Replacement series on a nanobody against an archaeal PRC-barrel domain-containing protein

Target sequence: MDKEQVRMAIFGREILGNVVVDRTGAVMGSLIDLSFDLNTGLISELLVEVEAGLDPSALPFEHAGRSVKIPGTAVARIAENIHLNV

Starting nanobody (VHH): QVQLVESGGGLVQAGGSLRLSCAASGRTDDVYYYGWFRQAPGKEREFVAAIRWSDGKTYYADSVKGRFTISRDNAKNTVYLQMNSLKPEDTAVYYCAALRGIVGFNQPERYDYWGQGTQVTVSS

Here is the predicted structure of the unmutated complex.
């Protein structure tokens, strides 16, 4: 449950389409959707469309077509970009 | 800081084989890919092969597929490049490199750490 301190939380719609970068700052793709664990309410996975020119199968995530599912635990921080810890 | 030391370069006749080694030391726990690149005189450094540390998946430039094999020994933190059916156009300085990120295993500008290089010369 998020509240109301400076940038403590953000609505999911506000970050859809945002750029996802690896821990070196390299662009990996853009956020399509979020999934949630139904028991905890925590973010379970990020659904990410892989950047044009990159091979989704070269990334360490489960993929389907051009999309990959990134565990929420791989997110280091969310700012203008979504930064992964990998 | 990761240190990379290549060995195994030399002079070999066309059709021959050579095995390069790259010993990695230092803070290797966050290296995601190890790669081999090569640079011939007057040319840009080009991707040869890469290996993903987590599961050992391998990637090759089209020009070397079927002839070169990248591998690793996890216990020794050592990466190998077995080069078979060598051609004069394989002549280059070969570099081992380490990438901390998951994007761009075939892009030399993404790699954080580089070895000194080892010369491979293939004579006709």

The site on this PRC-barrel protein comprises the loop from Asp22 to Val27, the adjoining strand residue Met28, the stretch from Gly53 to Phe61 with its helical Ser57 and Ala58, and Val86. At the start, the binder's CDR1 touches target Arg23 and Pro60, CDR2 meets target Ser57 and Ala58, and CDR3 reaches across the site. All structures and binding outcomes here are computed, not measured. Numbering is sequential along each chain rather than by an antibody scheme, and replacements are always in the binder.

Round 1. With D30E+V103P+F105W, binding is expected to decrease relative to the parent sequence. The variant has no reliable pose. In the parent, CDR1 Asp30 makes a backbone hydrogen bond to target Arg23, and CDR3 Phe105 rests on target Ala58. Val103 bonds through its backbone to target Asp22 and lies against Ala26, Met28 and Leu54. Proline lacks an amide hydrogen and may disrupt that bond, though any of the three replacements could be responsible.

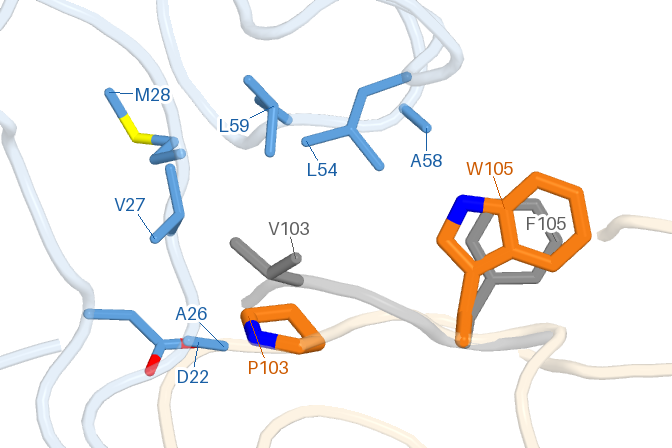
V103P and F105W laid onto the parent pose near target Asp22, Met28, Leu54 and Ala58, with old side chains gray, new ones orange and target residues blue. Only one of the repeated predictions is pictured each time, with dashes for its possible hydrogen bonds; the text goes by what most predictions agree on, which may be fewer bonds.

Round 2. Log: mut=Y32F+Y59H+R100E vs ref=the parent sequence -> predicted worse. The parent's Tyr32 (CDR1) leans on target Pro60, and Tyr59 (CDR2) on target Ala58. CDR3 Arg100 makes a backbone hydrogen bond to target Arg23 despite their like charges. Glutamate would remove that repulsion, yet the variant cannot be placed with confidence.

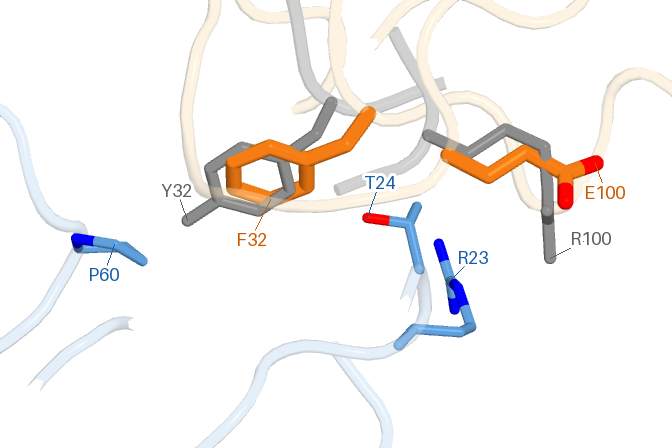
R100E and Y32F with target Arg23, Thr24 and Pro60.

Round 3. Y32S+Y59Q+G101V appears to impair predicted binding. Both tyrosines give up their rings, and valine adds bulk where CDR3 Gly101 skims target Asp22 and Thr24. Crowding there is plausible, but no dependable pose emerges to show it.

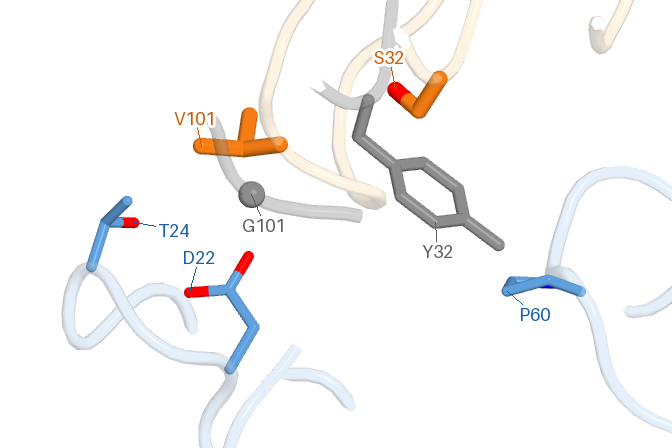
G101V and Y32S with target Asp22, Thr24 and Pro60.

Round 4. With D30S+Y32K+R110I, binding is expected to fall below that of the parent sequence. The pose is again uncertain. CDR3 Arg110 previously lay against target Ala26. CDR1 loses an acid and gains a base, which may suit the neighborhood of target Arg23 poorly.

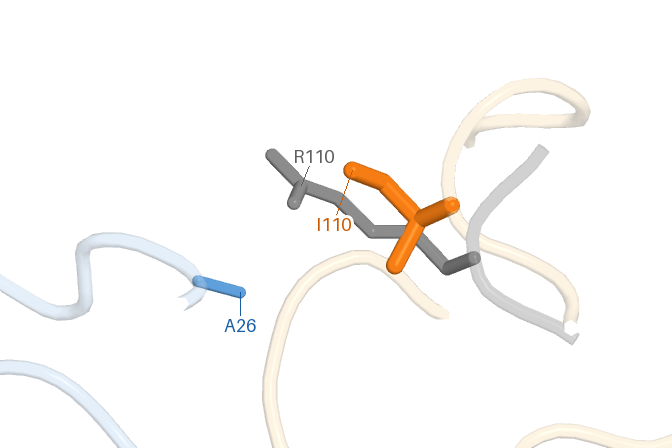
R110I with target Ala26.

Round 5. Log: mut=V31T+Y32D+Y59N vs ref=the parent sequence -> predicted better. Thr31 brushes target Arg23 as valine did. Asp32 gives up target Pro60 for a light touch on Arg23, and Asn59 has no persistent contact.

The pose shifts, bringing binder Tyr33 onto target Pro60, Ile102 onto target Met28 and Val103 onto target Leu59. Binder Tyr33 and Arg52 lose their hydrogen bonds to the target Ala58 backbone, and Arg100 loses its bond to target Arg23. Added nonpolar packing and an acid near the arginine may outweigh these losses. All three replacements enter the parent sequence.

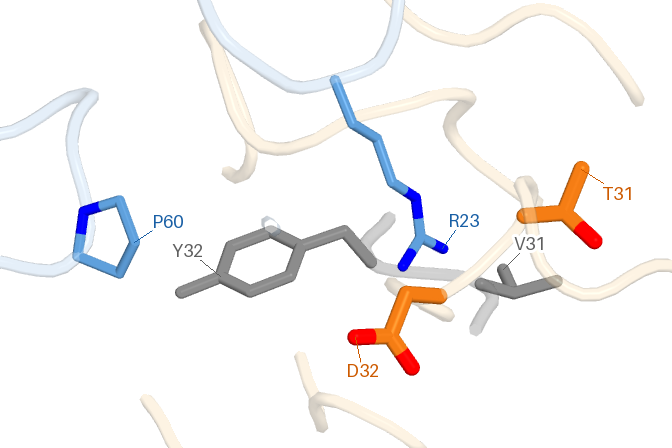
Y32D and V31T with target Arg23 and Pro60.

Round 6. R100I+G101V appears to impair predicted binding severely, leaving no trustworthy pose. Both parent residues only graze target Asp22 and Thr24. Adjacent branched, nonpolar side chains may fit this polar edge badly or distort CDR3.

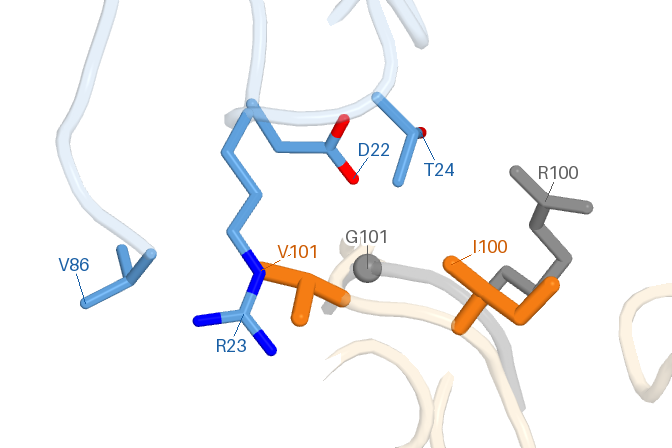
G101V and R100I laid onto the parent pose near target Asp22, Arg23, Thr24 and Val86.

Round 7. With Y33F+I102L+F105D, binding is expected to drop sharply relative to the parent sequence. No convincing complex forms. In the parent, Tyr33 touches target Pro60, while Ile102 bonds through its backbone to target Asp22 and nestles among Met28, Pro60, Phe61 and Val86. Phe105 covers target Ser57 through Pro60 and shares a backbone hydrogen bond with Ala58. Altered branching at 102 or a charge against that largely nonpolar stretch could each be costly.

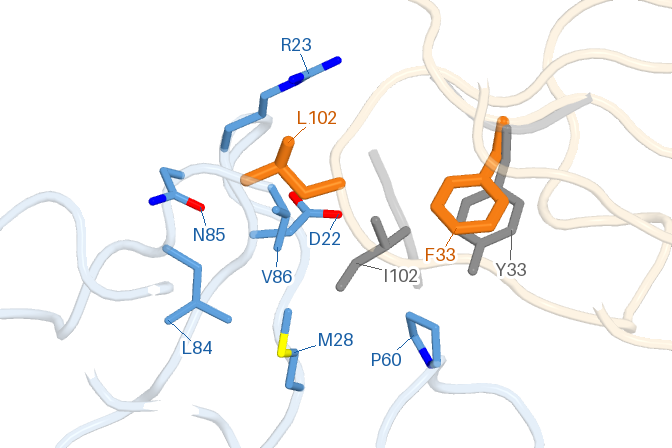
I102L and Y33F laid onto the parent pose near target Asp22, Met28, Pro60 and Val86.

Round 8. Log: mut=D29N+Y33H vs ref=the parent sequence -> predicted far worse. The model finds no secure placement. Asp29, whose backbone bonded to target Arg23, loses its charge, and the CDR1 ring beside target Pro60 becomes smaller and more polar. Their effects cannot be separated.

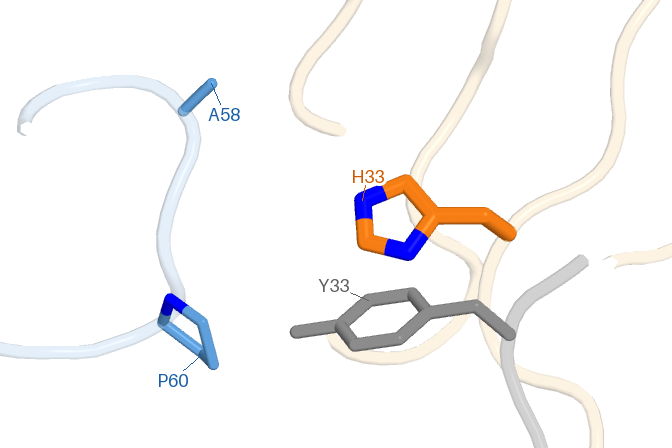
Y33H with target Ala58 and Pro60.

Round 9. R110W appears to impair predicted binding greatly. Arg110 has only a glancing contact with target Leu54, yet this replacement alone leaves the pose unresolved. The contacts do not explain it, and an effect on CDR3 shape is one possibility.

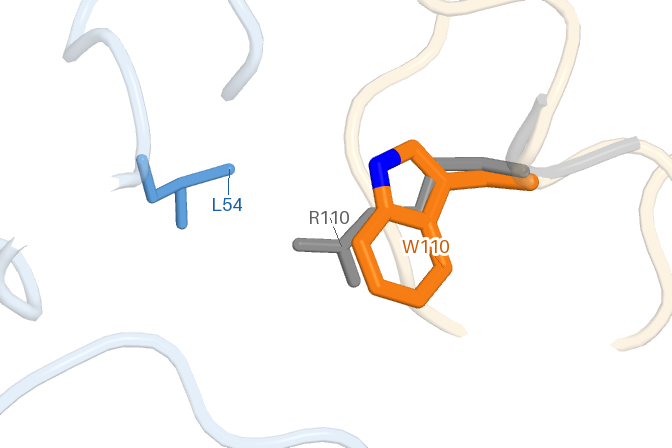
R110W laid onto the parent pose near target Leu54.

Round 10. With D32W+I102N, binding is expected to decrease steeply relative to the parent sequence. No reliable pose remains. Tryptophan removes an acid beside target Arg23, and asparagine puts a polar amide where isoleucine met target Met28, Pro60, Phe61 and Val86. Both look like chemical mismatches.

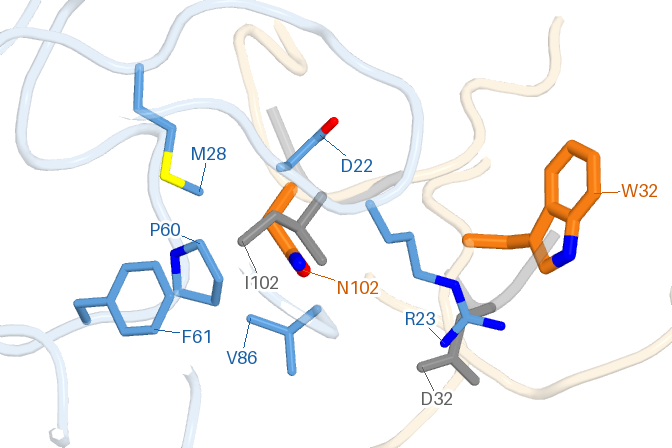
I102N and D32W with target Arg23, Met28, Pro60, Phe61 and Val86.

Round 11. Log: mut=D30Y+V103S+F105Y vs ref=the parent sequence -> predicted far worse. The binder's placement is uncertain. Another acid near target Arg23 goes, and the ring over target Ala58 gains a hydroxyl. Serine probably cannot replace the nonpolar packing of Val103 against target Ala26, Met28, Leu54 and Leu59, although it is not tested alone.

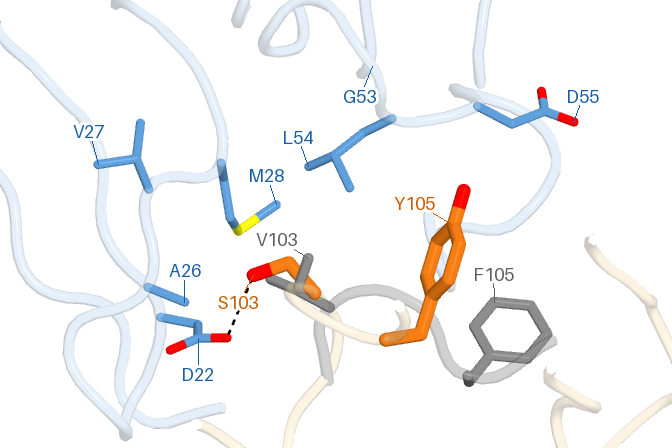
V103S and F105Y with target Asp22, Ala26, Met28 and Leu54.

Round 12. R100K appears to improve predicted binding. Arginine grazed target Asp22 and Thr24, whereas lysine grazes Arg23 and Thr24, and binder Tyr33 eases off target Pro60. The gain belongs to this replacement, but these contacts do not account for it. The slimmer side chain may simply fit better while keeping the charge. Lys100 joins the parent sequence.

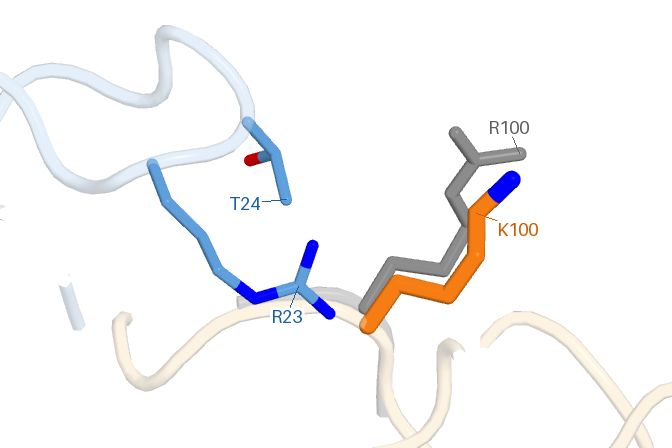
R100K with target Arg23 and Thr24.

Round 13. With Y33W, binding is expected to decrease greatly relative to the parent sequence. Tyr33 is now only marginally in contact with target Pro60, but tryptophan leaves no credible pose. The position may need tyrosine's particular shape, since the phenylalanine and histidine variants also fared badly, albeit in combinations.

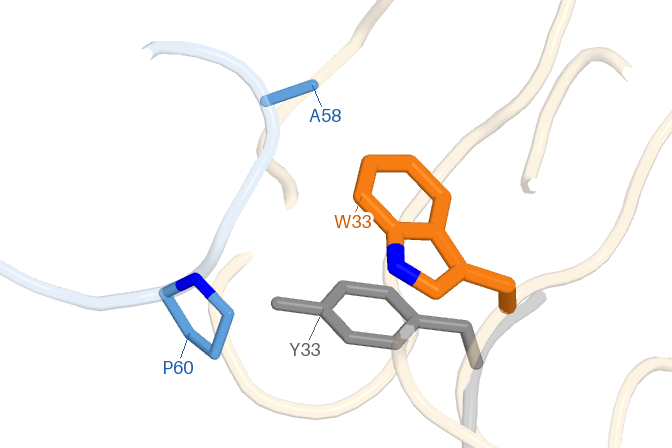
Y33W with target Ala58 and Pro60.

Round 14. Log: mut=I102P vs ref=the parent sequence -> predicted far worse. This replacement alone unsettles the pose. Proline cannot donate a backbone hydrogen bond to target Asp22, and its ring probably fills the space among target Met28, Pro60, Phe61 and Val86 less well than isoleucine.

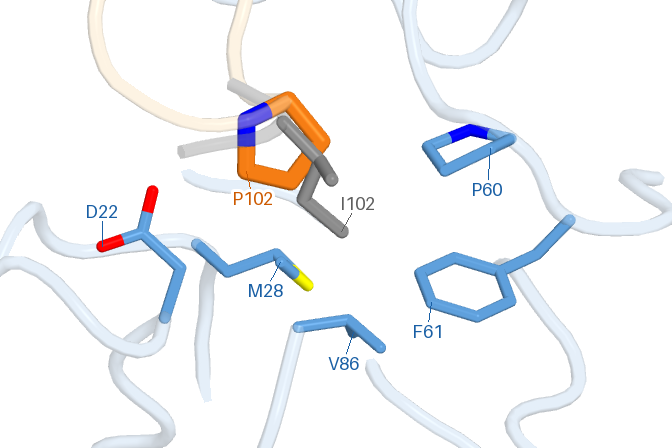
I102P with target Asp22, Met28, Pro60, Phe61 and Val86.

Round 15. F105A+Q107L appears to improve predicted binding greatly. Where Phe105 covered target Ser57 through Pro60, alanine just reaches Ala58. CDR3 position 107 stays peripheral, moving from target Leu54 and Ala58 to Gly53 and Leu54.

The gains are in CDR2: Arg52 and Lys57 settle against target Pro60, and Asn59 hydrogen bonds to the target Ser57 backbone. Binder Val103 loses target Leu59, and Gly104 loses its backbone bond with target Ala58. Removing the ring may let CDR2 approach, though neither replacement is isolated. Both pass into the parent sequence.

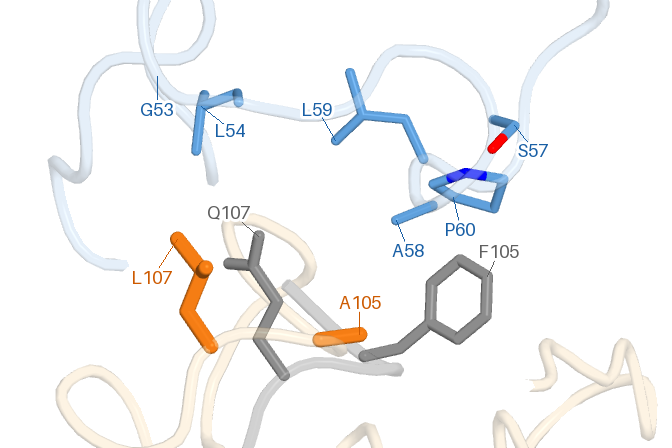
F105A and Q107L with target Gly53, Leu54, Ser57, Ala58, Leu59 and Pro60.

Round 16. With N59H+L107I, binding is expected to stay about level with the parent sequence. Histidine keeps the hydrogen bond to the target Ser57 backbone and adds packing on target Ala58 and Leu59. Isoleucine skims target Gly53 and Leu54 as leucine did. The extra packing brings no evident net benefit, and the parent is retained.

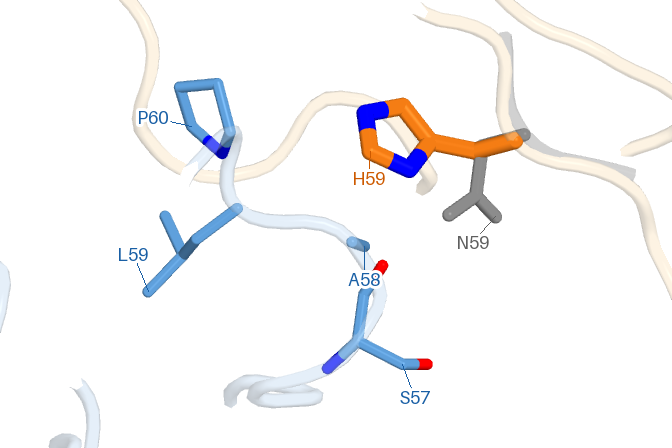
N59H with target Ser57, Ala58, Leu59 and Pro60.

Round 17. Log: mut=N59Y+K100L+L107R vs ref=the parent sequence -> predicted far worse. Tyr59 trades the bond to target Ser57 for packing on Ala58. Leu100 keeps the faint contacts of lysine, while Arg107 bonds to the target Gly53 backbone and lies along Leu54. Elsewhere, binder Asp30 loses its salt bridge with target Arg23, Lys57 leaves target Pro60, and Asn106 leaves target Ala58. These losses seem to outweigh the new contacts.

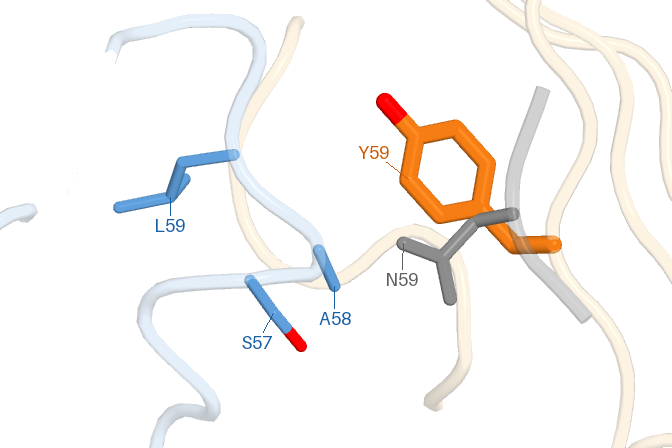
N59Y with target Ser57, Ala58 and Leu59.

Round 18. D32N+N59Y appears to impair predicted binding severely. Asp32 forms a salt bridge with target Arg23 in this parent, while neutral Asn32 holds no lasting contact. Binder Asp30 also loses its backbone bond to that arginine.

Tyr59 again swaps target Ser57 for Ala58, and the contacts of binder Lys57 and Asn106 again disappear, although Tyr33 regains its bond to the target Ala58 backbone. The repetition suggests that tyrosine displaces this side of the interface, with the lost charge a possible further cost.

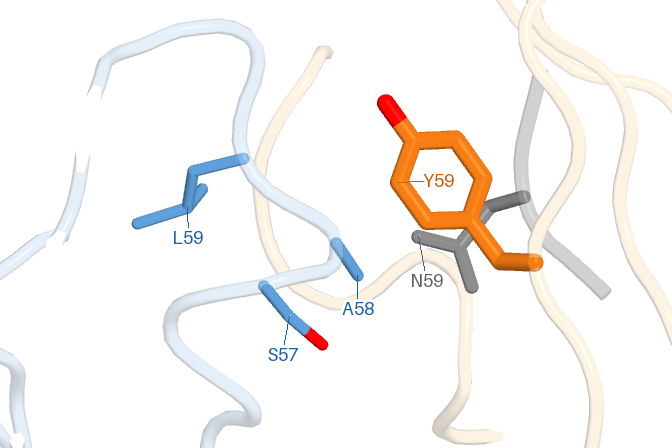
N59Y with target Ser57, Ala58 and Leu59.

Round 19. With G101L+I102R, binding is expected to fall far below that of the parent sequence. No dependable pose is found. Leucine adds bulk where glycine passes target Asp22, Arg23 and Thr24, and arginine brings a charge to the nonpolar patch that held Ile102. Either could dislodge CDR3.

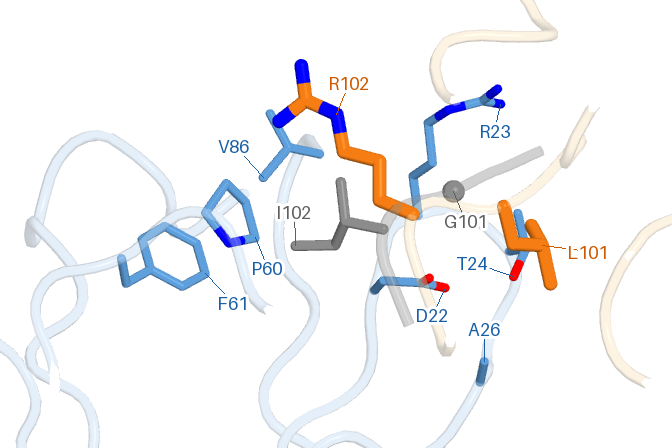
I102R and G101L laid onto the parent pose near target Asp22, Arg23, Thr24, Pro60, Phe61 and Val86.

The best design is that of round 15, carrying V31T+Y32D+Y59N+R100K+F105A+Q107L. It is predicted to bind far better than the start, with a confidently modelled interface.

Final sequence: QVQLVESGGGLVQAGGSLRLSCAASGRTDDTDYYGWFRQAPGKEREFVAAIRWSDGKTNYADSVKGRFTISRDNAKNTVYLQMNSLKPEDTAVYYCAALKGIVGANLPERYDYWGQGTQVTVSS

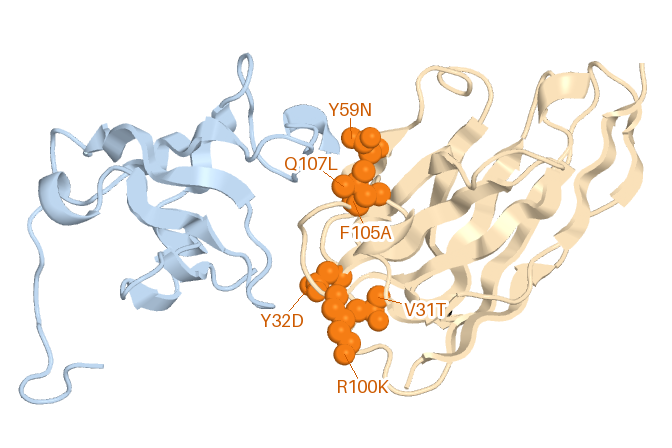
The final complex, with the target pale blue, the binder pale orange and the side chains that differ from the start as orange spheres.

For this target, the predictions favor a CDR3 with aliphatic side chains at 102 and 103 and a backbone free to hydrogen bond to target Asp22. Ile102 fits among target Met28, Pro60, Phe61 and Val86, and Val103 against target Ala26, Val27, Met28 and Leu54. In CDR1 they favor aspartates at 30 and 32, paired with target Arg23. In CDR2 they favor asparagine or histidine at 59 to bond to the target Ser57 backbone, with Arg52 and Lys57 against target Pro60. Lysine is preferred at 100, and alanine at 105 does well together with leucine at 107, with neighboring Asn106 resting on target Ala58.

The predictions argue most directly against proline at 102 and tryptophan at 33 or 110, each tested alone. From combined replacements, they also discourage bulk at 101, polar or charged side chains at 102, serine or proline at 103, a return to tyrosine at 59, and removal of the CDR1 acids.